# Shaping a nanobody against an HPr family phosphocarrier protein

Our target is an HPr family phosphocarrier protein from Lentisphaerota.

Target sequence: MASSKVRVRNPKGIHVRPAGLIVSSIKDYEGKVEVVGREGKRASLQSVLSLLSLGLAEGDEVTVEVDGPDAEKVCEELSELFARHFDFPQQ

Starting nanobody, numbered sequentially along the chain: QVQLVESGGGLVQAGGSLRLSCAASGFTFSSHAMYWYRQAPGKEREWVAAIFQFLKLTEYADSVKGRFTISRDNAKNTVYLQMNSLKPEDTAVYYCYVYPGDEYWGQGTQVTVSA

In silico complex, binder last:
């Protein structure tokens, strides 16, 4: 089991498109991946709807938990996805 | 200091090919996913491709899938974007991106595809 904390940086949060990309990134991963959001709410990263239920917004802290092959390195790499910019709104 | 330096852009006719490179330094390259983004004049910057180190996966935007290939060489700290069957719609500045604790962008390389 590996765990890492990051802060969401995407201006529109983790909406359906970022959530879909994050879930897709683990489609072939042979392990269990969960995230913990505000107030300890948990979601499986194997479900877009589960991830969306956390309502992750810009500035929210998320904890990524991985249990499986290469768990520490995978956990770090997945945490970077939550900190990534997906949207670049025009002014 | 993290640095990303893109190269390989230029002018090419539709149907042609280009290979972009992004030389990376200032972080442990082999520990992070690498990304390509692009921005056409008057448009929002958009994601193009990703290559994951530990998930061993590549992903592409629908608009480039089947035409572009992302790859990396960890010995050279370099990520590549092979662009085939180029279209005028691919005209943009192409940026390399990484998040090794904070986000970093390259300065970009111009790709211009003429009809």
């Amino acid at each position: 089991m590996a765990s890492s904390k990051v802060r969401v940086r995407n201006p529109k949060g983790i909406h359906v498109r970022p959530a879909g990309l994050i879930v897709s990134s683990i489609k072939d991963y042979e392990g269990k991946v969960e995230v913990v959001g505000r107030e300890g709410k948990r979601a499986s990263l194997q479900s877009v709807l589960s991830l969306l239920s956390l309502g992750l917004a810009e500035g929210d802290e998320v904890t990524v938990e991985v249990d499986g092959p290469d768990a520490e390195k995978v956990c770090e790499e997945l945490s970077e996805l939550f900190a990534r910019h997906f949207d670049f709104p025009q002014q | 200091q993290v640095q990303l330096v893109e190269s390989g852009g230029g002018l090419v006719q539709a149907g042609g090919s280009l290979r972009l490179s992004c030389a990376a330094s200032g972080f442990t390259f082999s520990s992070h996913a690498m990304y390509w983004y692009r921005q056409a004049p008057g448009k929002e910057r958009e994601w193009v491709a990703a290559i994951f180190q530990f998930l061993k996966l590549t992903e592409y935007a629908d608009s480039v899938k089947g035409r572009f290939t992302i790859s990396r060489d960890n010995a050279k700290n370099t990520v590549y974007l092979q662009m085939n069957s180029l279209k005028p719609e691919d005209t943009a500045v192409y940026y390399c991106y990484v998040y090794p604790g904070d986000e970093y962008w390259g300065q970009g390389t111009q790709v211009t595809v003429s009809a």

Every structure and binding effect we discuss is computed rather than measured.

## Candidate 1

We begin in the binder's CDR3 with Glu103 to Ser, and predicted binding is weaker. The glutamate hydrogen-bonds to the target's His85, but so does the serine. Losing length or charge may matter, though the contacts don't explain the drop. The starting design remains the current lead.

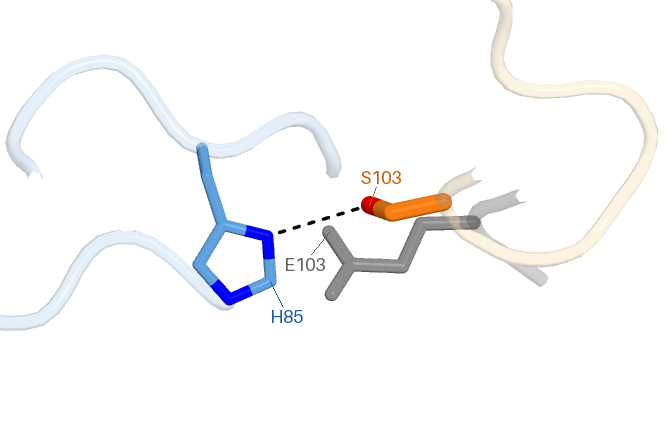
Glu103 to Ser beside the target's His85, with the old side chain in gray, the new one in orange and target residues in blue. Each close-up shows one of several predicted models, with close polar atoms joined by dashes; the text goes by what most predictions agree on, which may be fewer bonds.

## Candidate 2

Next come His32 to Phe in CDR1, with Phe54 to Gly and Leu55 to Val in CDR2. Predicted affinity decreases sharply, and no reliable pose emerges.

Look at what the original residues do. His32 hydrogen-bonds to the target's Glu80, which a phenylalanine side chain cannot do. Phe54 rests against the target's Lys73, Val74 and Glu77, and Leu55 against Ser25, Tyr29, Val74 and Leu78. Shrinking both plausibly strips away nonpolar contact, but we cannot single out one swap.

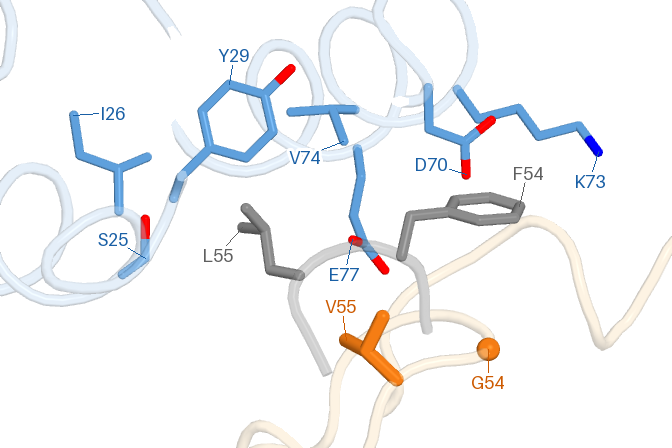
Leu55 to Val and Phe54 to Gly, laid onto the earlier design's pose, near the target's Ser25, Tyr29, Lys73, Val74 and Glu77.

## Candidate 3

With His32 to Tyr, Phe54 to Lys and Asp102 to Gly, the binder ranks far worse. The model cannot place it with confidence, so we reason from the old contacts. Glycine cannot keep the salt bridge from CDR3's Asp102 to the target's Arg9, and Lys54 would bring a positive charge toward the target's Lys73. Either could contribute, as could the larger ring at 32.

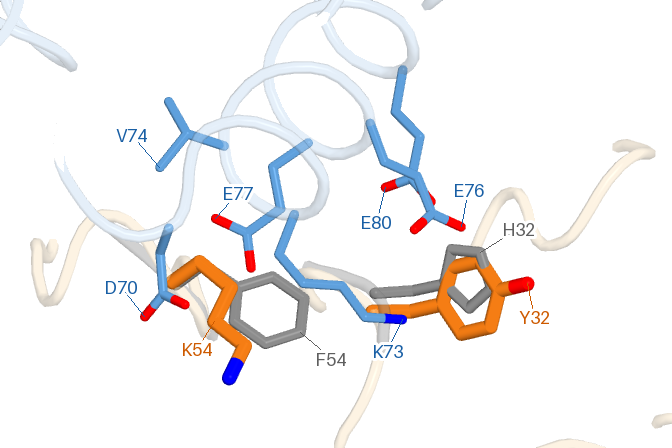
Phe54 to Lys and His32 to Tyr, with the target's Lys73, Val74, Glu77 and Glu80.

## Candidate 4

Now take Ser31 to Asn, Phe54 to Val and Pro100 to Ala, a set predicted to be deleterious. Position 31, in CDR1, has no lasting contact either way, and Ala100 gives up only the proline's faint touch on the target's Glu80. Val54 keeps all the phenylalanine's partners, including its backbone hydrogen bond to the target's Glu77. A smaller packing surface or a looser CDR3 might be responsible, but the contacts leave it open.

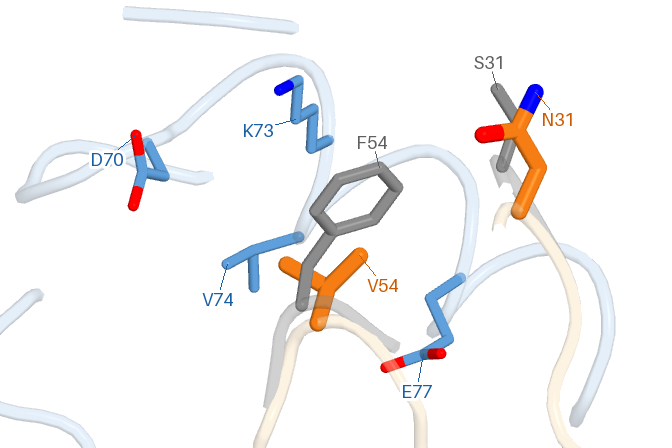
Phe54 to Val and Ser31 to Asn, with the target's Asp70, Lys73, Val74 and Glu77.

## Candidate 5

Here is a single swap, Leu55 to Trp. Predicted binding is much weaker, with no trustworthy pose. The leucine lies where the target's Ser25 and Tyr29 meet the helix carrying Val74 and Leu78, and its backbone hydrogen-bonds to Glu77. Tryptophan is also hydrophobic, so the likely trouble is shape: a broad, rigid ring system may not fit where a leucine does.

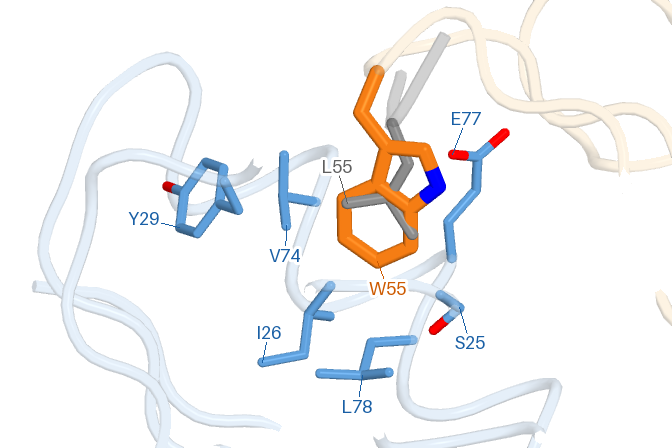
Leu55 to Trp among the target's Ser25, Ile26, Tyr29, Val74, Glu77 and Leu78.

## Candidate 6

Combining Phe52 to Trp, Asp102 to Pro and Glu103 to Tyr is predicted to be very harmful. Again the pose is uncertain. Phe52, in CDR2, fits against the target's Ser25, Glu77 and Leu81, where tryptophan could be crowded. Meanwhile CDR3 loses the acids that engage the target's Arg9 and His85. We cannot separate these effects.

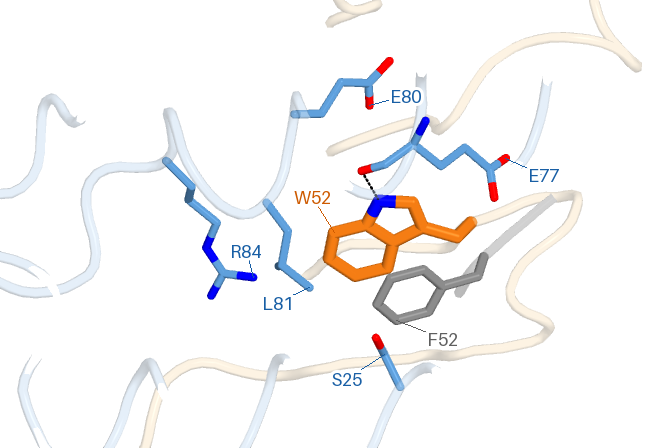
Phe52 to Trp, with the target's Ser25, Glu77, Glu80, Leu81 and Arg84.

## Candidate 7

What about His32 to Tyr, Pro100 to Val and Gly101 to Ser? Predicted affinity decreases. Tyr32 still leans on the target's Glu80 but lacks the histidine's hydrogen bond, and the binder's neighbouring Ala33 loses contact with the target's Glu77. In CDR3, Val100 makes no steady contact and Ser101 only grazes the target's Arg9. The missing hydrogen bond is a reasonable suspect, though replacing proline and glycine could also reshape the loop.

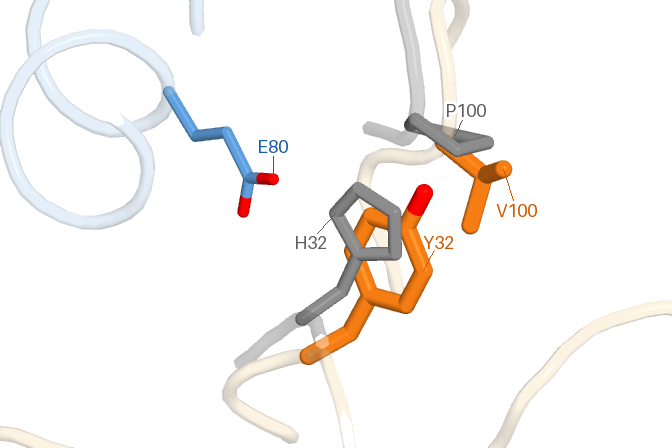
His32 to Tyr and Pro100 to Val, with the target's Glu80.

## Candidate 8

Pairing Phe54 to Lys with Tyr99 to Glu gives a candidate that ranks far worse and has no dependable pose. Both swaps trade an aromatic ring for a charge. Phe54 covers the target's Val74 and neighbouring side chains. Tyr99, in CDR3, hydrogen-bonds to the target's Arg9 and lies against Arg9, Glu80 and Ala83. This pair alone cannot tell us which trade is costly.

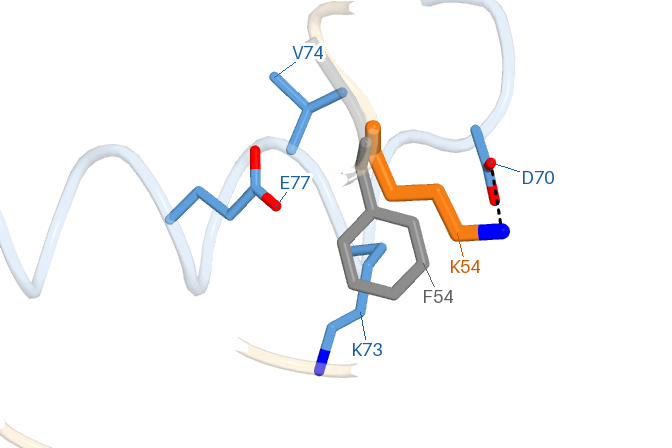
Phe54 to Lys, with the target's Asp70, Lys73, Val74 and Glu77.

## Candidate 9

We turn to Leu57 to Lys in CDR2 and Tyr97 to Val in CDR3, and predicted affinity increases. Leu57 touches only the target's Ser25. Lysine keeps that contact, adds Ser24, and extends its charged tip into a salt bridge with Asp28.

Val97 gives up the tyrosine's packing on the target's Arg84, while the binder's Tyr99 shifts from Arg9 to Arg84 and its Tyr35 leaves Leu81. The salt bridge is the likeliest source of the gain, although neither swap is tested alone. We carry both forward in the current lead.

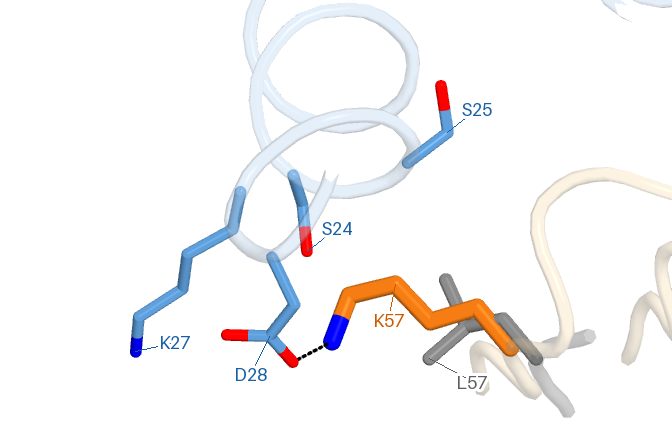
Leu57 to Lys, with the target's Ser24, Ser25, Lys27 and Asp28.

## Candidate 10

On that background we make Leu55 to Lys and Pro100 to Glu. Predicted binding is far weaker, and the model settles on no convincing pose. In the current lead, Leu55 also reaches the target's Ile26, so lysine would put a charge into largely nonpolar surroundings. Glu100 would sit near the target's Glu80, which the proline brushes. Either mismatch could be at work.

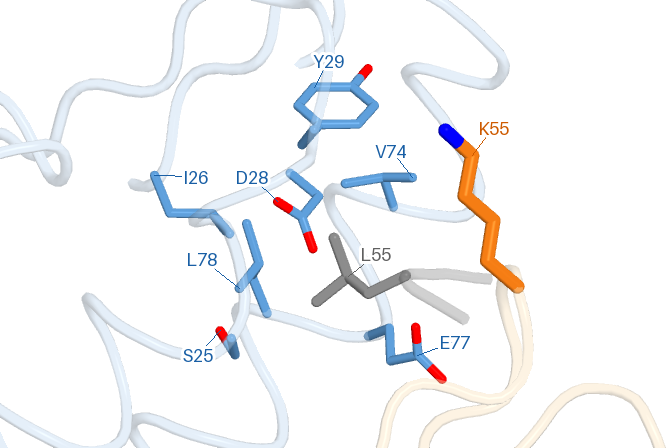
Leu55 to Lys, laid onto the earlier design's pose, near the target's Ser25, Ile26, Tyr29, Val74 and Leu78.

## Candidate 11

Together, Phe52 to Ile and Phe54 to Tyr are predicted to be neutral. Ile52 retains the target's Glu77 and Leu81 but lets go of Ser25. Tyr54 retains Lys73 and Glu77 but lets go of Val74.

Elsewhere, gains and losses seem to offset each other. For example, the binder's Tyr99 gains a hydrogen bond to the target's His85 backbone, while its Tyr37 loses one to Arg84. These conservative swaps appear tolerated as a pair, but the current lead keeps its phenylalanines.

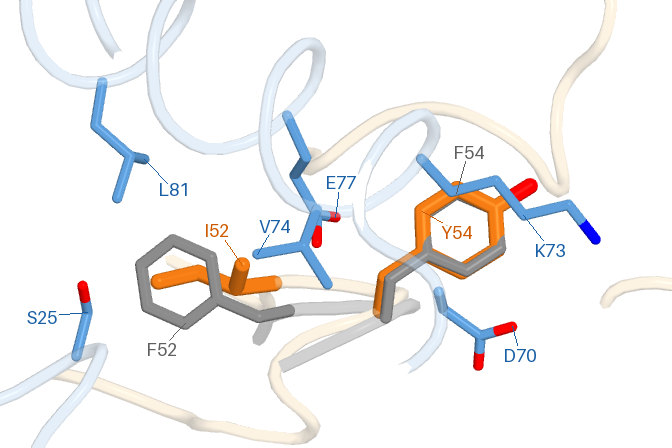
Phe54 to Tyr and Phe52 to Ile, with the target's Ser25, Lys73, Val74, Glu77 and Leu81.

## Candidate 12

Leu55 to Pro, on its own, ranks worse. Of the leucine's partners on the target, only Tyr29 remains. Proline appears too short to fill the site, and it has no backbone NH to donate to Glu77. The binder's Ala33 picks up a backbone hydrogen bond to that glutamate, and its Tyr35 and Tyr37 gain some packing, but apparently not enough to compensate.

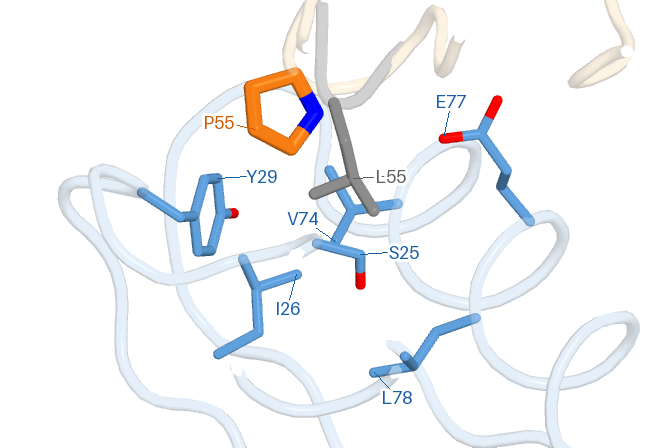
Leu55 to Pro among the target's Ser25, Ile26, Tyr29, Val74, Glu77 and Leu78.

## Candidate 13

Now we try Tyr99 to Glu by itself, and predicted affinity increases greatly. Where the tyrosine merely rests on the target's Arg84, the glutamate forms salt bridges with both Arg9 and Arg84. The binder's Glu103 also pairs with Arg84.

Charge matching seems to outweigh the costs: Glu99 lies close to the target's like-charged Glu80, and the binder's His32 loses its hydrogen bond to that residue. This becomes the current lead. Think back to candidate 8, where suspicion now falls on Lys54, although the background there differs.

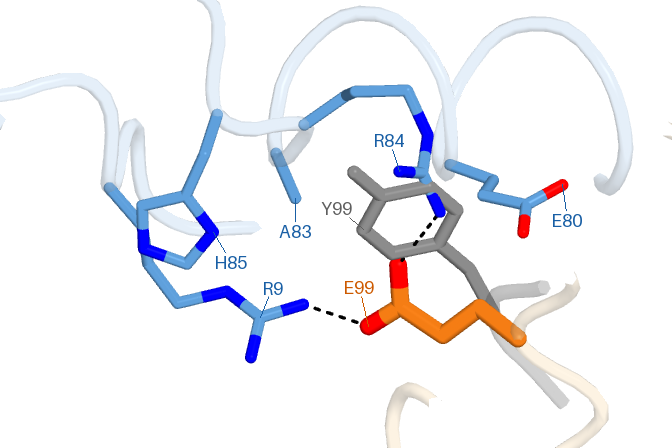
Tyr99 to Glu, with the target's Arg9, Glu80, Ala83, Arg84 and His85.

## Candidate 14

The trio Phe54 to Tyr, Leu55 to Ser and Glu103 to Trp is predicted to be strongly deleterious, and yields no credible pose. Tyr54 is tolerated in candidate 11, so the other swaps look more suspect. A small, polar serine would leave the target's Ile26, Val74 and Leu78 poorly covered, and tryptophan cannot keep Glu103's salt bridge to the target's Arg84.

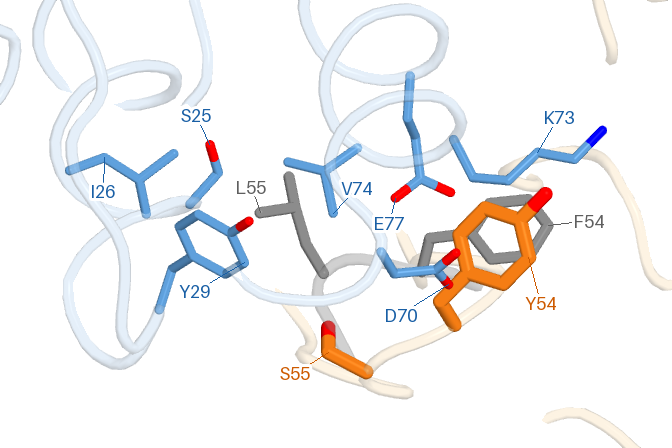
Leu55 to Ser and Phe54 to Tyr, laid onto the earlier design's pose, near the target's Ile26, Tyr29, Lys73, Val74 and Glu77.

## Candidate 15

With Glu59 to Ile in CDR2, predicted binding is weaker. The glutamate lies against the target's Leu21 and Ser24, and hydrogen-bonds to Ser24 and the backbone of Ser25. Isoleucine touches the same residues but cannot make those bonds. The binder's Ala33 and Phe54 also lose contact with the target's Glu77 and Val74, respectively. In this background, nonpolar packing seems not to repay those losses.

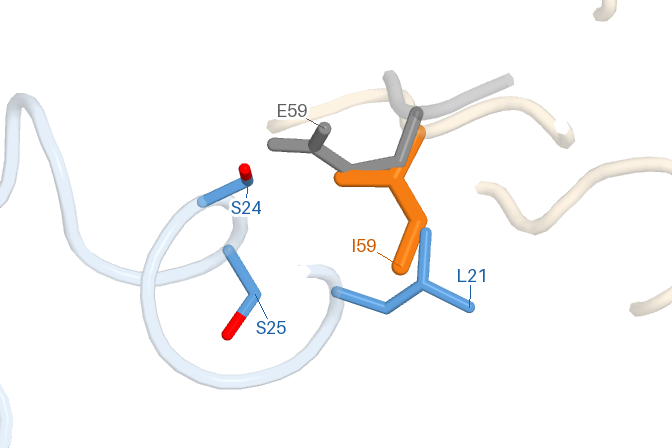
Glu59 to Ile, with the target's Leu21, Ser24 and Ser25.

## Candidate 16

We make Glu59 to Ile again, this time with Val97 to Tyr and Glu103 to Met. The combination is predicted to be beneficial. Ile59 still lacks the hydrogen bonds and rests on the target's Leu21 and Ser24. Val97 hardly reaches the target's Arg84, whereas the restored tyrosine packs against both Arg84 and Phe88. Met103 exchanges a salt bridge for contact with the target's His85 and Phe88, and the binder's His32 regains its hydrogen bond to Glu80.

Since Ile59 alone ranks worse, the gain probably comes from better coverage around Phe88, though we cannot divide the credit between Tyr97 and Met103. All three swaps enter the current lead.

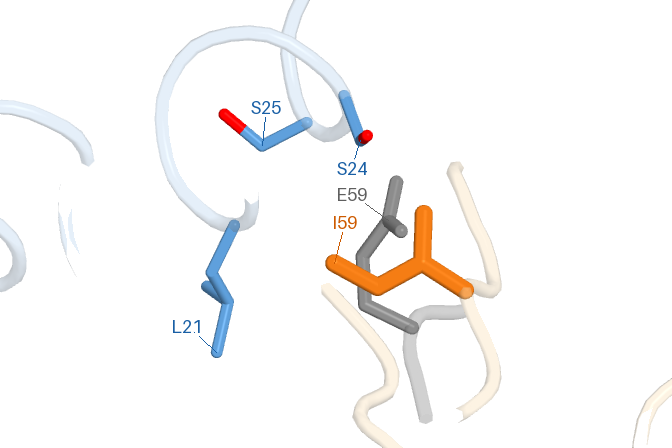
Glu59 to Ile, with the target's Leu21, Ser24 and Ser25.

## Candidate 17

Next, Leu55 to Tyr accompanies Gly101 to Ala, and predicted affinity decreases steeply. Ala101 preserves the glycine's backbone hydrogen bond to the target's Arg9. Tyr55, however, gives up all the leucine's contacts and instead hydrogen-bonds to the target's Asp70. The binder's Phe54 also loses Val74, and its His32 no longer packs against Glu80. As with tryptophan, the ring probably fails to fit the leucine's site.

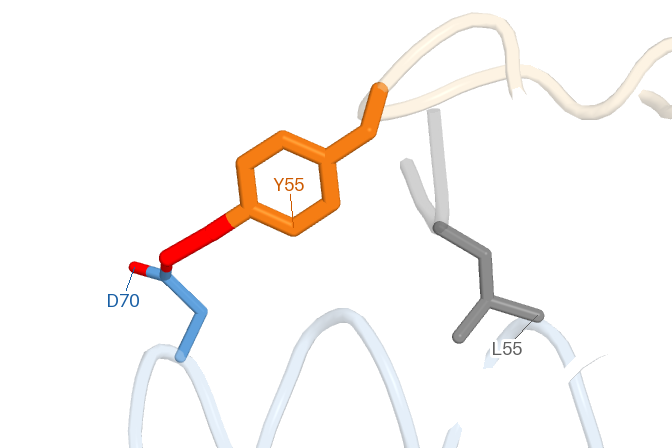
Leu55 to Tyr, with the old binder laid onto the new pose, beside the target's Asp70.

## Candidate 18

With Tyr35 to Asp in CDR1 and Met103 to His, the binder ranks far worse. Asp35 replaces the tyrosine's packing on the target's Arg84 with a salt bridge, while the binder's framework residue Tyr37 loses its hydrogen bond to that arginine. His103 keeps the methionine's partners, and Tyr97 gains a hydrogen bond to the target's His85 backbone.

Perhaps Arg84 needs aromatic cover more than another acid, but the contacts don't fully explain so large a drop. Notice that a new salt bridge is no guarantee of a better prediction.

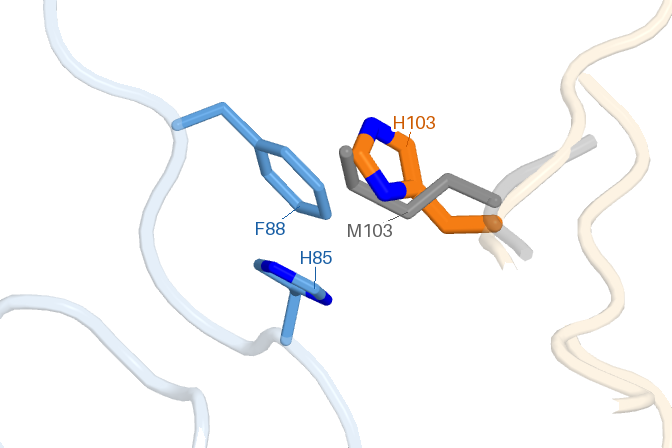
Met103 to His, with the target's His85 and Phe88.

## What this target wants

The best design overall is candidate 16, which ranks far better than the start and has a confidently predicted interface. It carries Leu57 to Lys, Glu59 to Ile, Tyr99 to Glu and Glu103 to Met, with position 97 back to tyrosine.

Final sequence: QVQLVESGGGLVQAGGSLRLSCAASGFTFSSHAMYWYRQAPGKEREWVAAIFQFLKKTIYADSVKGRFTISRDNAKNTVYLQMNSLKPEDTAVYYCYVEPGDMYWGQGTQVTVSA

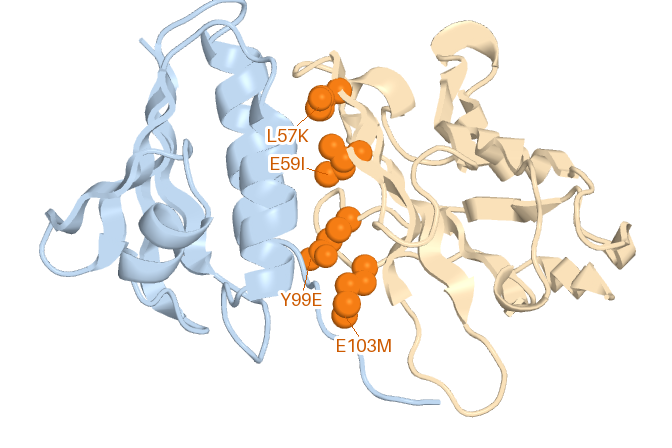
The whole final complex, with the target in pale blue, the binder in pale orange and side chains that differ from the start as orange spheres.

So what do the predictions favor? First, a snug hydrophobic CDR2. Keep Leu55 against the target's Ile26, Tyr29, Val74 and Leu78, since every candidate that replaces it ranks worse. Position 54 does best with phenylalanine or tyrosine, and 52 with phenylalanine or, alongside Tyr54, isoleucine. Backbone hydrogen bonds from binder positions 53 to 55 hold the target's Glu77.

Second, they favor well-placed polar groups. The clearest case is glutamate at 99, facing the target's Arg9 and Arg84. Lysine at 57 pairs with the target's Asp28, and histidine at 32 hydrogen-bonds to Glu80.

Third, they favor cover for the target's Arg84, His85 and Phe88, supplied by the binder's Tyr35, Tyr37, Tyr97, Met103 and Trp105. Ile59 is supported only in company with Tyr97 and Met103.

The predictions argue against large rings or proline at 55, serine at 103 and, less directly, lysine at 54 or 55 and aspartate at 35.